The target is an HPr family phosphocarrier protein from Roseburia porci.

Target sequence: MPTGIYLIRSEKRKVRWVSMYIRLDSVEKVKEFVNNIQSCEGEIDLISGRYEVDGKSLLGVFSLDLTKPIEVRVQKDDMTGQLEQMLCRYST

Starting nanobody, numbered sequentially along the chain: QVQLQESGGGLVQAGGSLRLSCAASGNSDVLRSAGWYRQAPGKEREFVAAISGNGLTMYADSVKGRFTISRDNAKNTVYLQMNSLKPEDTAVYYCASAAHRYWGQGTQVTVSS

In silico complex, binder last:
């Protein structure tokens, strides 16, 4: 199931990134999310305010403000249907 | 240069308790979001516990209910209270900062049966 949210960063169009927003509002969701993306290829970045962390780093993700939506940034070629479907489970 | 210093390790019998401490030098903000990892001989370093800037805590399943992470902002120190220790908890325990790739030198915890 594709998400309804695909954002291409205007300042980096030639890099062709896409973004979507998720909410990880429990410790269990943080652990599940990080575990689920370990096998994904490519970089998966999470952004909250001015902080940017490696989405595959449990301590990194946990350090973000979990009361706010988190932007997931992935290169367009790495945004597979399976990854998009998985991220949809956490979408805001 | 920021350094993390772990202390409080030692030899303890199974069922016993220890409290580990982690203090940061040179930058008090580094422990705002911090965690503990451990590494047993011949194994990869594994996550144990973390505390966020808001005081939210997270634990590995293997230690949940037995270990408690806490922070004393006045002392710029993060603690790991380890209760009901098992031989499987034997490892070098490392303090880590969420915002940086800083590791302490580690403190040895040995749990004998």
């Amino acid at each position: 199931m594709p998400t309804g949210i695909y954002l291409i960063r205007s300042e980096k169009r030639k890099v062709r990134w896409v973004s979507m927003y998720i909410r990880l509002d429990s410790v269990e969701k943080v652990k599940e999310f990080v575990n689920n993306i370990q096998s994904c290829e490519g970089e998966i970045d999470l952004i909250s305010g001015r902080y940017e962390v490696d989405g595959k780093s449990l301590l990194g993700v946990f350090s973000l403000d979990l009361t706010k939506p988190i932007e997931v940034r992935v290169q367009k070629d790495d945004m597979t249907g399976q990854l998009e479907q998985m991220l949809c489970r956490y979408s805001t | 240069q920021v350094q993390l210093q772990e202390s409080g390790g030692g030899l303890v019998q199974a069922g016993g308790s220890l409290r580990l401490s982690c203090a940061a030098s040179g930058n008090s903000d580094v422990l705002r979001s911090a965690g503990w990892y451990r590494q047993a001989p011949g194994k990869e370093r594994e996550f144990v516990a973390a505390i966020s800037g808001n005081g939210l805590t997270m634990y590995a399943d293997s230690v949940k209910g037995r270990f408690t992470i806490s922070r004393d902002n006045a002392k710029n120190t993060v603690y790991l209270q380890m209760n009901s220790l098992k031989p499987e908890d034997t490892a070098v325990y490392y303090c880590a900062s969420a915002a940086h790739r800083y590791w302490g030198q580690g403190t040895q915890v040995t749990v004998s049966s």

Every structure and binding outcome here is computed, and none has been measured.

## Trial 1: Gly35Ala

With Gly35Ala in the binder's CDR1, predicted affinity for the target worsens. Gly35 only grazes target Leu59, and the alanine variant cannot be placed reliably on the target. There may be no room here even for a methyl group.

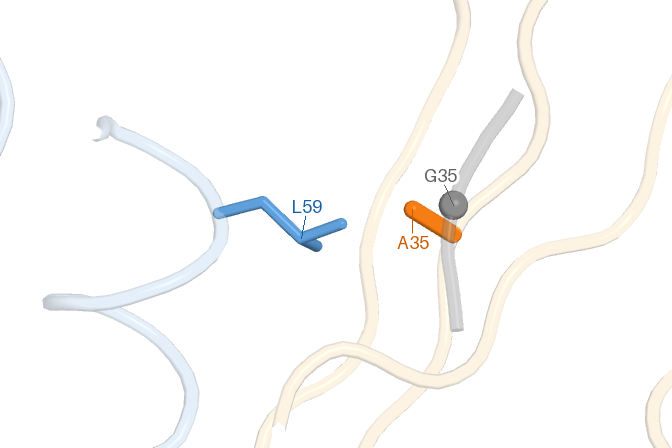
Gly35Ala near target Leu59, with the old residue in gray, the new one in orange and the target's residues in blue. Each close-up shows one of several predicted models, with close polar atoms joined by dashes; the text counts only contacts that most of the models share.

## Trial 2: Leu56Phe

Leu56Phe, in CDR2, probably makes a worse binder. The leucine rests against target Val27 and Phe62, whereas phenylalanine leaves the binding mode uncertain. Both are hydrophobic, so the larger, rigid ring is the likely difficulty.

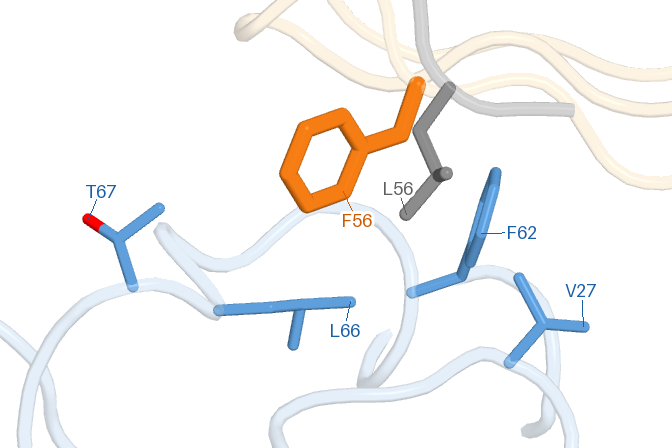
Leu56Phe with target Val27, Phe62, Leu66 and Thr67.

## Trial 3: Gly53Tyr and Ala99Glu

Once Gly53Tyr and Ala99Glu are made, the predicted interaction is strengthened. In CDR2, Tyr53 reaches target Asp65, where glycine made no lasting contact. Position 99, in CDR3, has no consistent partner before or after. The binder also repositions, bringing its Arg32 against target Tyr51. The added contact surface may help, though neither substitution can be credited alone. Both enter the running best.

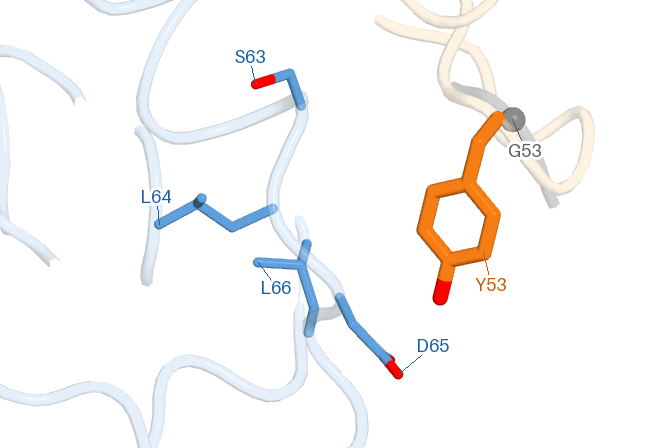
Gly53Tyr with target Ser63, Leu64, Asp65 and Leu66.

## Trial 4: Ala50Val and Tyr53Arg

The binder bearing Ala50Val and Tyr53Arg is predicted to underperform the running best. In CDR2, Val50 adds target Leu59 to alanine's contact with Phe62. Arg53 extends beyond target Asp65 to Ser63 and Leu64, and its backbone hydrogen-bonds to that of Phe62. However, binder Leu56 loses target Phe62, and binder Tyr59 loses its backbone hydrogen bond to target Lys31. The local gains may come at the expense of the rest of the loop.

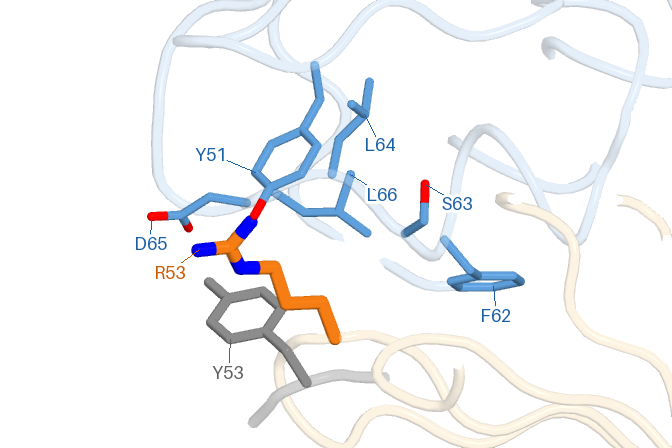
Tyr53Arg with target Tyr51, Phe62, Ser63, Leu64, Asp65 and Leu66.

## Trial 5: Tyr59His and Glu99Tyr

Given Tyr59His and Glu99Tyr, binding is expected to diminish. His59, in CDR2, keeps the backbone hydrogen bond to target Lys31. Tyr99 meets target Tyr51 and Ser63, where glutamate had no stable partner, and the binder settles differently. These contacts do not explain the decline.

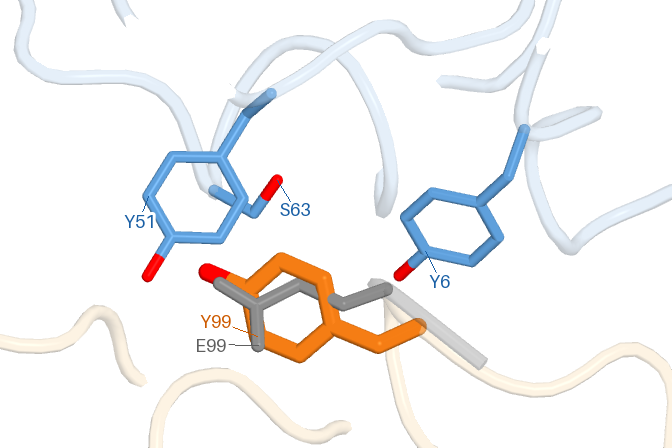
Glu99Tyr with target Tyr6, Tyr51 and Ser63.

## Trial 6: Glu99Asp

With Glu99Asp, predicted affinity worsens sharply. Glu99 has no persistent target contact, yet shortening it by one methylene leaves no dependable model of the complex. Charge is conserved, so reach or loop conformation may matter, but the contacts give no explanation.

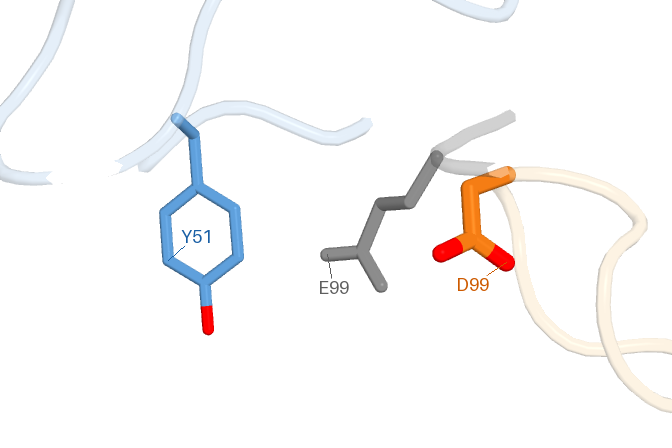
Glu99Asp with target Tyr51.

## Trial 7: Arg32Pro and Ser33Phe

Arg32Pro with Ser33Phe probably gives a worse binder. In the running best, Arg32 lies against target Tyr51 and hydrogen-bonds to it, while Ser33 touches target Ser63. The variant has no reliable placement. Proline removes arginine's hydrogen-bond donors and phenylalanine adds considerable bulk, and either could disturb CDR1.

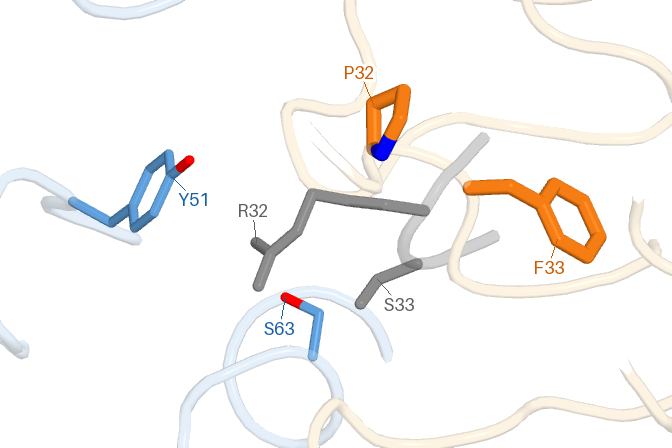
Arg32Pro and Ser33Phe with target Tyr51 and Ser63.

## Trial 8: Tyr53Ile and Glu99Thr

Once Tyr53Ile and Glu99Thr are made, the modelled interaction is undermined. Ile53 trades tyrosine's contact with target Asp65 for a backbone hydrogen bond with Phe62, and Thr99 picks up target Ser63. Binder Arg32 gains a hydrogen bond to the Ser63 backbone, and binder Asn54 bonds to target Asp65 and the Leu66 backbone. Binder Tyr59 releases target Lys31. With so much gained, the contacts do not readily account for the result.

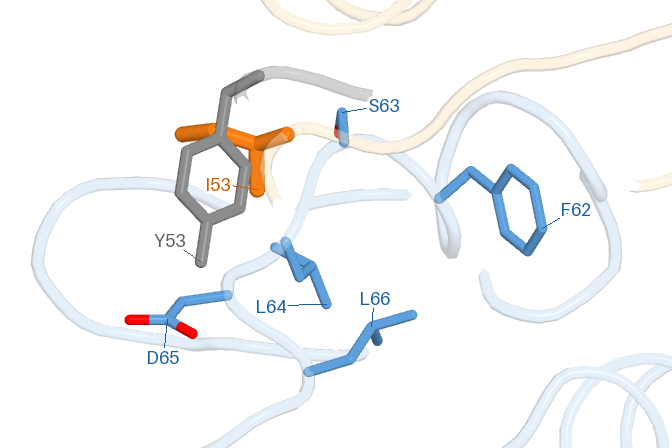
Tyr53Ile with target Phe62, Ser63, Leu64, Asp65 and Leu66.

## Trial 9: Gly35Asp and Tyr53Trp

The binder bearing Gly35Asp and Tyr53Trp is predicted to fall far below the running best. Gly35 had skimmed target Leu59 and Tyr53 had met target Asp65, but the variant finds no convincing arrangement. A carboxylate beside leucine could be costly, especially where alanine already fared poorly, although the larger tryptophan may contribute.

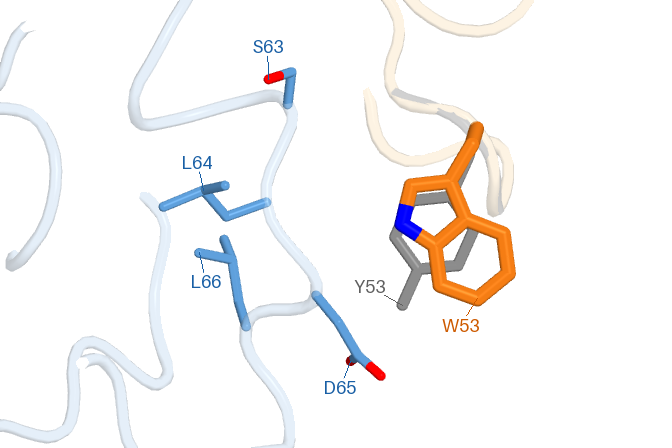
Tyr53Trp, with the variant laid onto the earlier design's pose, beside target Ser63, Leu64, Asp65 and Leu66.

## Trial 10: Ala50Glu

Given Ala50Glu, binding is expected to be greatly diminished. Alanine sits against target Phe62, and with glutamate the complex becomes uncertain. A longer, charged side chain probably suits this hydrophobic patch poorly, since burying it means shedding water without an obvious polar partner.

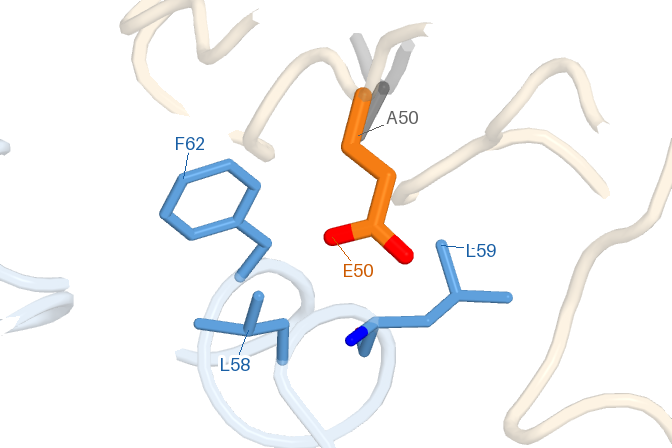
Ala50Glu with target Leu58, Leu59 and Phe62.

## Trial 11: Ser33Pro

With Ser33Pro, predicted affinity worsens. Serine contacts target Ser63, while the proline variant cannot be positioned with confidence. Proline removes both the hydroxyl and the backbone NH and restricts the loop. Together with the earlier phenylalanine variant, this suggests that the position suits a small polar residue.

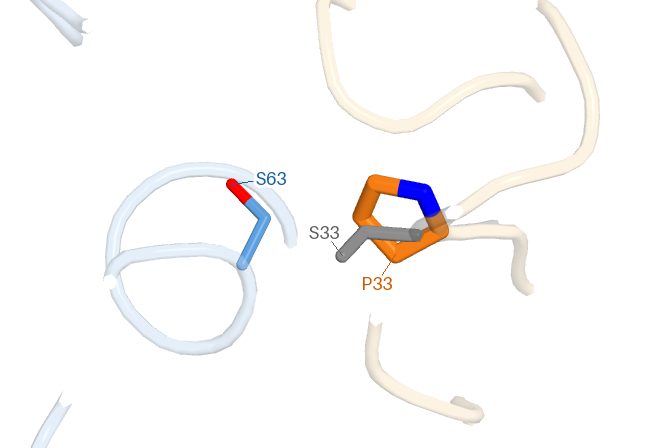
Ser33Pro with target Ser63.

## Trial 12: Ala50Tyr and Ala96Ile

Ala50Tyr with Ala96Ile probably makes a much worse binder. Ala50 lies against target Phe62, and Ala96, at the base of CDR3, brushes target Leu59. Enlarging both leaves no trustworthy binding mode. Crowding is plausible, and would fit the valine and glutamate variants at position 50, but either substitution could be responsible.

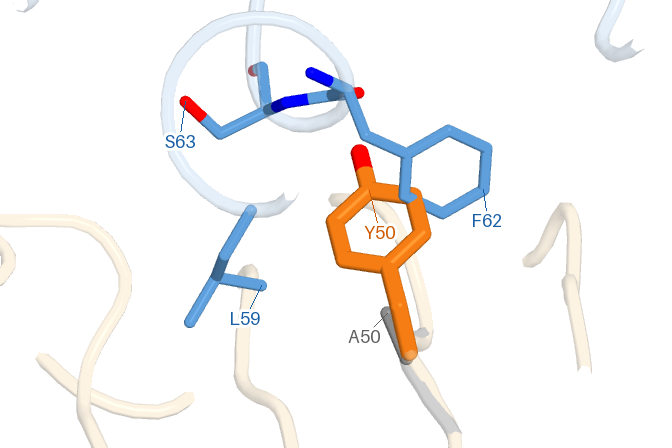
Ala50Tyr, with the variant laid onto the earlier design's pose, beside target Leu59, Phe62 and Ser63.

## Trial 13: His100Glu

Once His100Glu is made in CDR3, the predicted interaction is greatly strengthened. Histidine had no lasting contact. Glutamate hydrogen-bonds to target Ser57 and the backbone of Leu58 and Leu59, and also rests against Leu59. These residues lie at the start of a helix, where exposed NH groups and a partial positive charge suit a carboxylate, which likely explains the gain.

Binder Arg32 now contacts target Ser63 and bonds to its backbone, and binder Ser33 bonds to the Leu59 backbone, although binder Tyr53 loses target Asp65. Glu100 joins the running best.

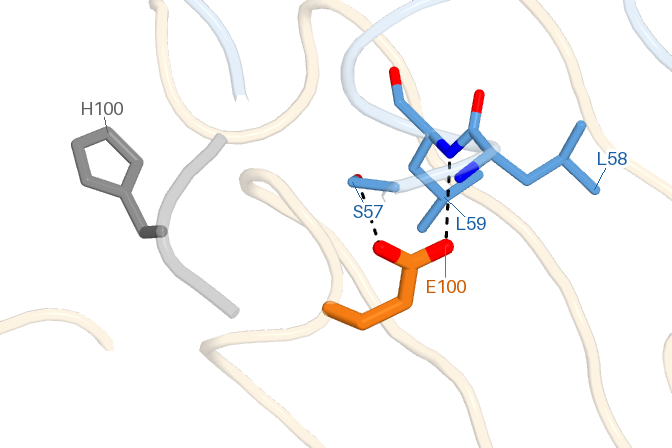
His100Glu, with the old binder laid onto the new pose, beside target Ser57, Leu58 and Leu59.

## Trial 14: Asp29Glu and Thr57Ser

The binder bearing Asp29Glu and Thr57Ser is predicted to outperform the running best. In CDR1, Glu29 keeps aspartate's salt bridge to target Arg50 and, presumably through its extra length, also touches and hydrogen-bonds to target Tyr51. In CDR2, Ser57 still grazes target Val27 but no longer Phe62.

Binder Ser33 gains target Phe62, and binder Tyr53 gains Leu64 and a backbone hydrogen bond with Phe62. Meanwhile, binder Leu56, Met58 and Tyr59 lose target Phe62, Val30 and Lys31, respectively. Glu29 offers the more direct explanation, but is not tested alone. Both substitutions are carried forward.

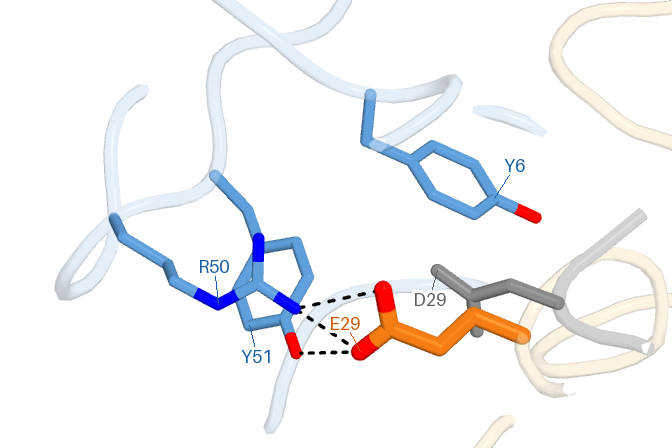
Asp29Glu with target Tyr6, Arg50 and Tyr51.

## Trial 15: Ser52Asn and Ser57Thr

Given Ser52Asn and Ser57Thr, binding is expected to be essentially unaltered. In CDR2, Asn52 keeps serine's contact with target Phe62 and adds a hydrogen bond to its backbone, while Thr57 brushes Phe62 again. Binder Leu56, Met58 and Tyr59 recover the contacts they had lost. In exchange, binder Glu29 no longer lies against target Tyr51, and binder Ser33 and Tyr53 give up their gains at Phe62. The changes appear to cancel, and the running best stands.

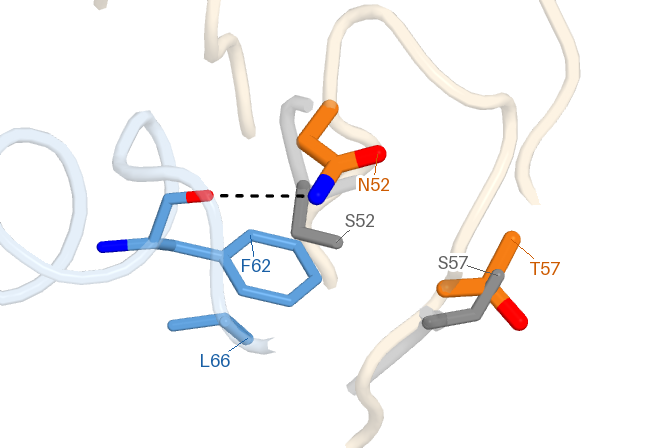
Ser52Asn and Ser57Thr with target Phe62 and Leu66.

## Trial 16: Ile51Ala and Ser57Thr

With Ile51Ala and Ser57Thr, predicted affinity worsens. Position 51, in CDR2, only skims target Phe62 with either side chain. Thr57 and the surrounding contacts change as in the previous, neutral trial, so they do not explain the difference. Isoleucine may support the loop from within, although the absence of Asn52 could also matter.

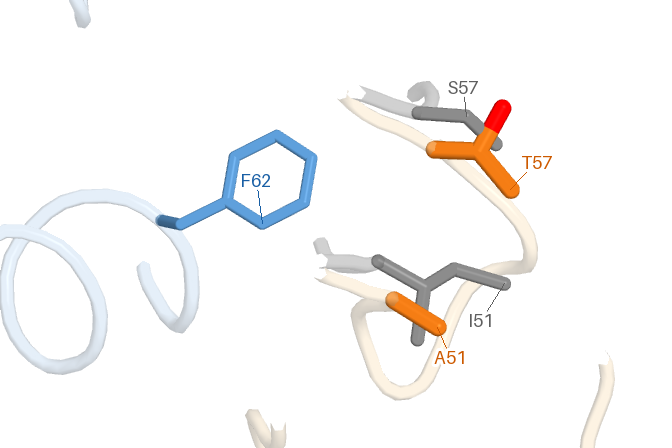
Ser57Thr and Ile51Ala with target Phe62.

## Trial 17: Arg32Glu and Leu56Val

Arg32Glu with Leu56Val probably gives a much worse binder. Arg32 spans target Tyr6, Tyr51 and Ser63, hydrogen-bonding to the latter two, whereas Glu32 merely grazes Ser63. Val56 exchanges target Ser26 and Val27 for Phe62. The binder reorients, and its Glu29 loses target Arg50 and Tyr51.

Binder Ser33 gains a hydrogen bond to target Ser63, and binder Tyr59 and Asp61 engage target Lys31, apparently without compensating. Loss of the CDR1 network is a likely cause, though valine may share the blame.

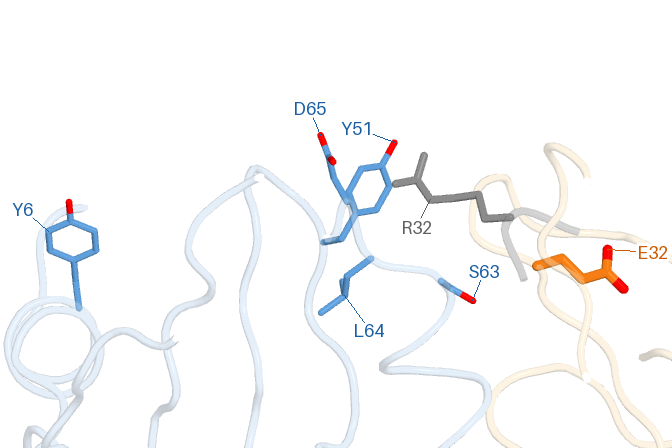
Arg32Glu with target Tyr6, Tyr51, Ser63, Leu64 and Asp65.

## Trial 18: Arg32Asp and Tyr53Leu

Once Arg32Asp and Tyr53Leu are made, the modelled interaction is severely undermined. Neither new residue holds a contact, so arginine's network disappears along with tyrosine's hold on target Phe62 through Asp65. Binder Glu29 again loses target Arg50 and Tyr51, while binder Leu56 regains target Phe62 and binder Tyr59 and Asp61 engage target Lys31. The repeated pattern suggests that Arg32 helps position its acidic neighbor, which another acid might repel.

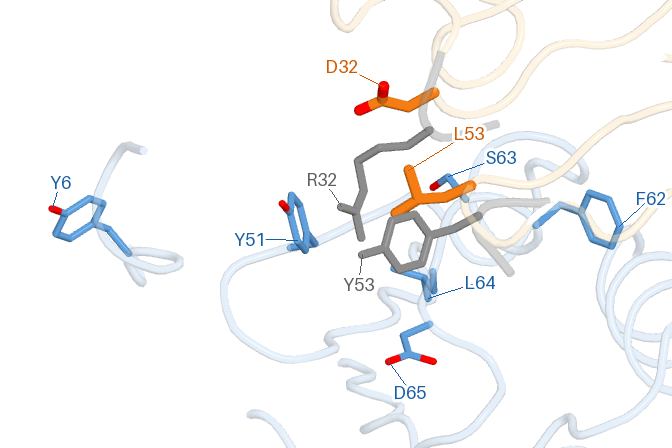
Arg32Asp and Tyr53Leu with target Tyr6, Tyr51, Phe62, Ser63, Leu64 and Asp65.

## Trial 19: Asn54Tyr and Tyr102Ile

The binder bearing Asn54Tyr and Tyr102Ile is predicted to underperform the running best by a wide margin. In CDR2, Tyr54 touches target Leu64 and Asp65 but lacks asparagine's hydrogen bonds to Asp65 and the Leu66 backbone. In CDR3, Ile102 loses tyrosine's contact with target Ile5.

The binder moves, restoring contacts through its Leu56, Met58 and Tyr59, while its Glu29, Arg32 and Tyr53 loosen from target Tyr51, Ser63 and Phe62, respectively. Either substitution could drive the decline.

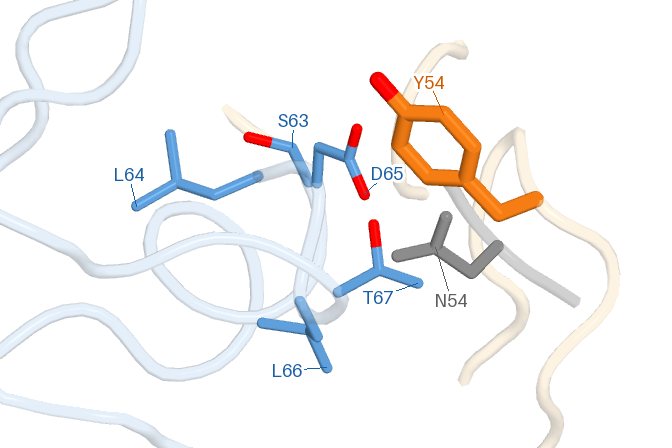
Asn54Tyr with target Ser63, Leu64, Asp65, Leu66 and Thr67.

## What the predictions favor

The best design comes from trial 14 and carries Asp29Glu, Gly53Tyr, Thr57Ser, Ala99Glu and His100Glu. Its interface is modelled with confidence, and it is predicted to bind far better than the starting nanobody.

Final sequence: QVQLQESGGGLVQAGGSLRLSCAASGNSEVLRSAGWYRQAPGKEREFVAAISYNGLSMYADSVKGRFTISRDNAKNTVYLQMNSLKPEDTAVYYCASAEERYWGQGTQVTVSS

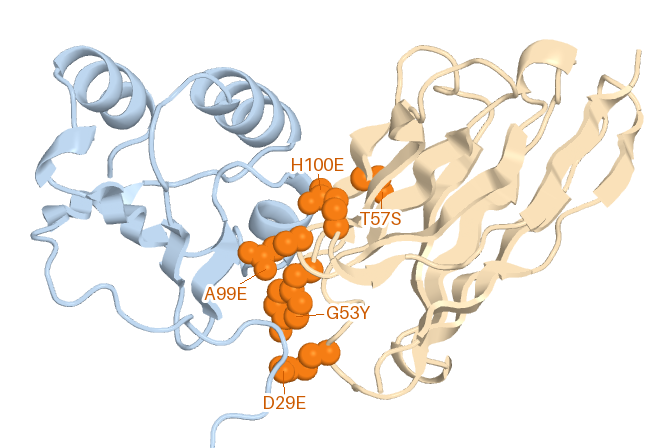
The whole final complex, with the target in pale blue, the binder in pale orange and the side chains that differ from the start as orange spheres.

The predictions most clearly favor glutamate at binder position 100, facing the start of the helix at target Ser57 to Leu59. They also favor glutamate over aspartate at binder position 99, which in the final complex meets target Val53, Ser57 and the Asp54 backbone.

The target's hydrophobic patch of Val27, Leu58, Leu59 and Phe62 is covered by binder Phe47, Leu56 and Met58, alongside the small Ser33, Gly35, Ala50 and Ser52. Position 52 appears to tolerate asparagine.

Around this patch, the favored arrangement has binder Glu29 and Arg32 sharing target Tyr51, with the acid paired to target Arg50 and the arginine reaching target Ser63. Binder Tyr53 and Asn54 supply a ring and a hydrogen-bonding amide along target Phe62 to Leu66, and binder Tyr102 covers target Ile5. Much of this evidence comes from paired substitutions, so individual contributions are less certain.

The predictions disfavor added bulk or charge at binder positions 35 and 50, proline at 33, phenylalanine at 56 and acids at 32. Contacts with target Lys31 appear to be a poor trade for the network around target Tyr51, and extra contacts alone do not ensure better predicted binding.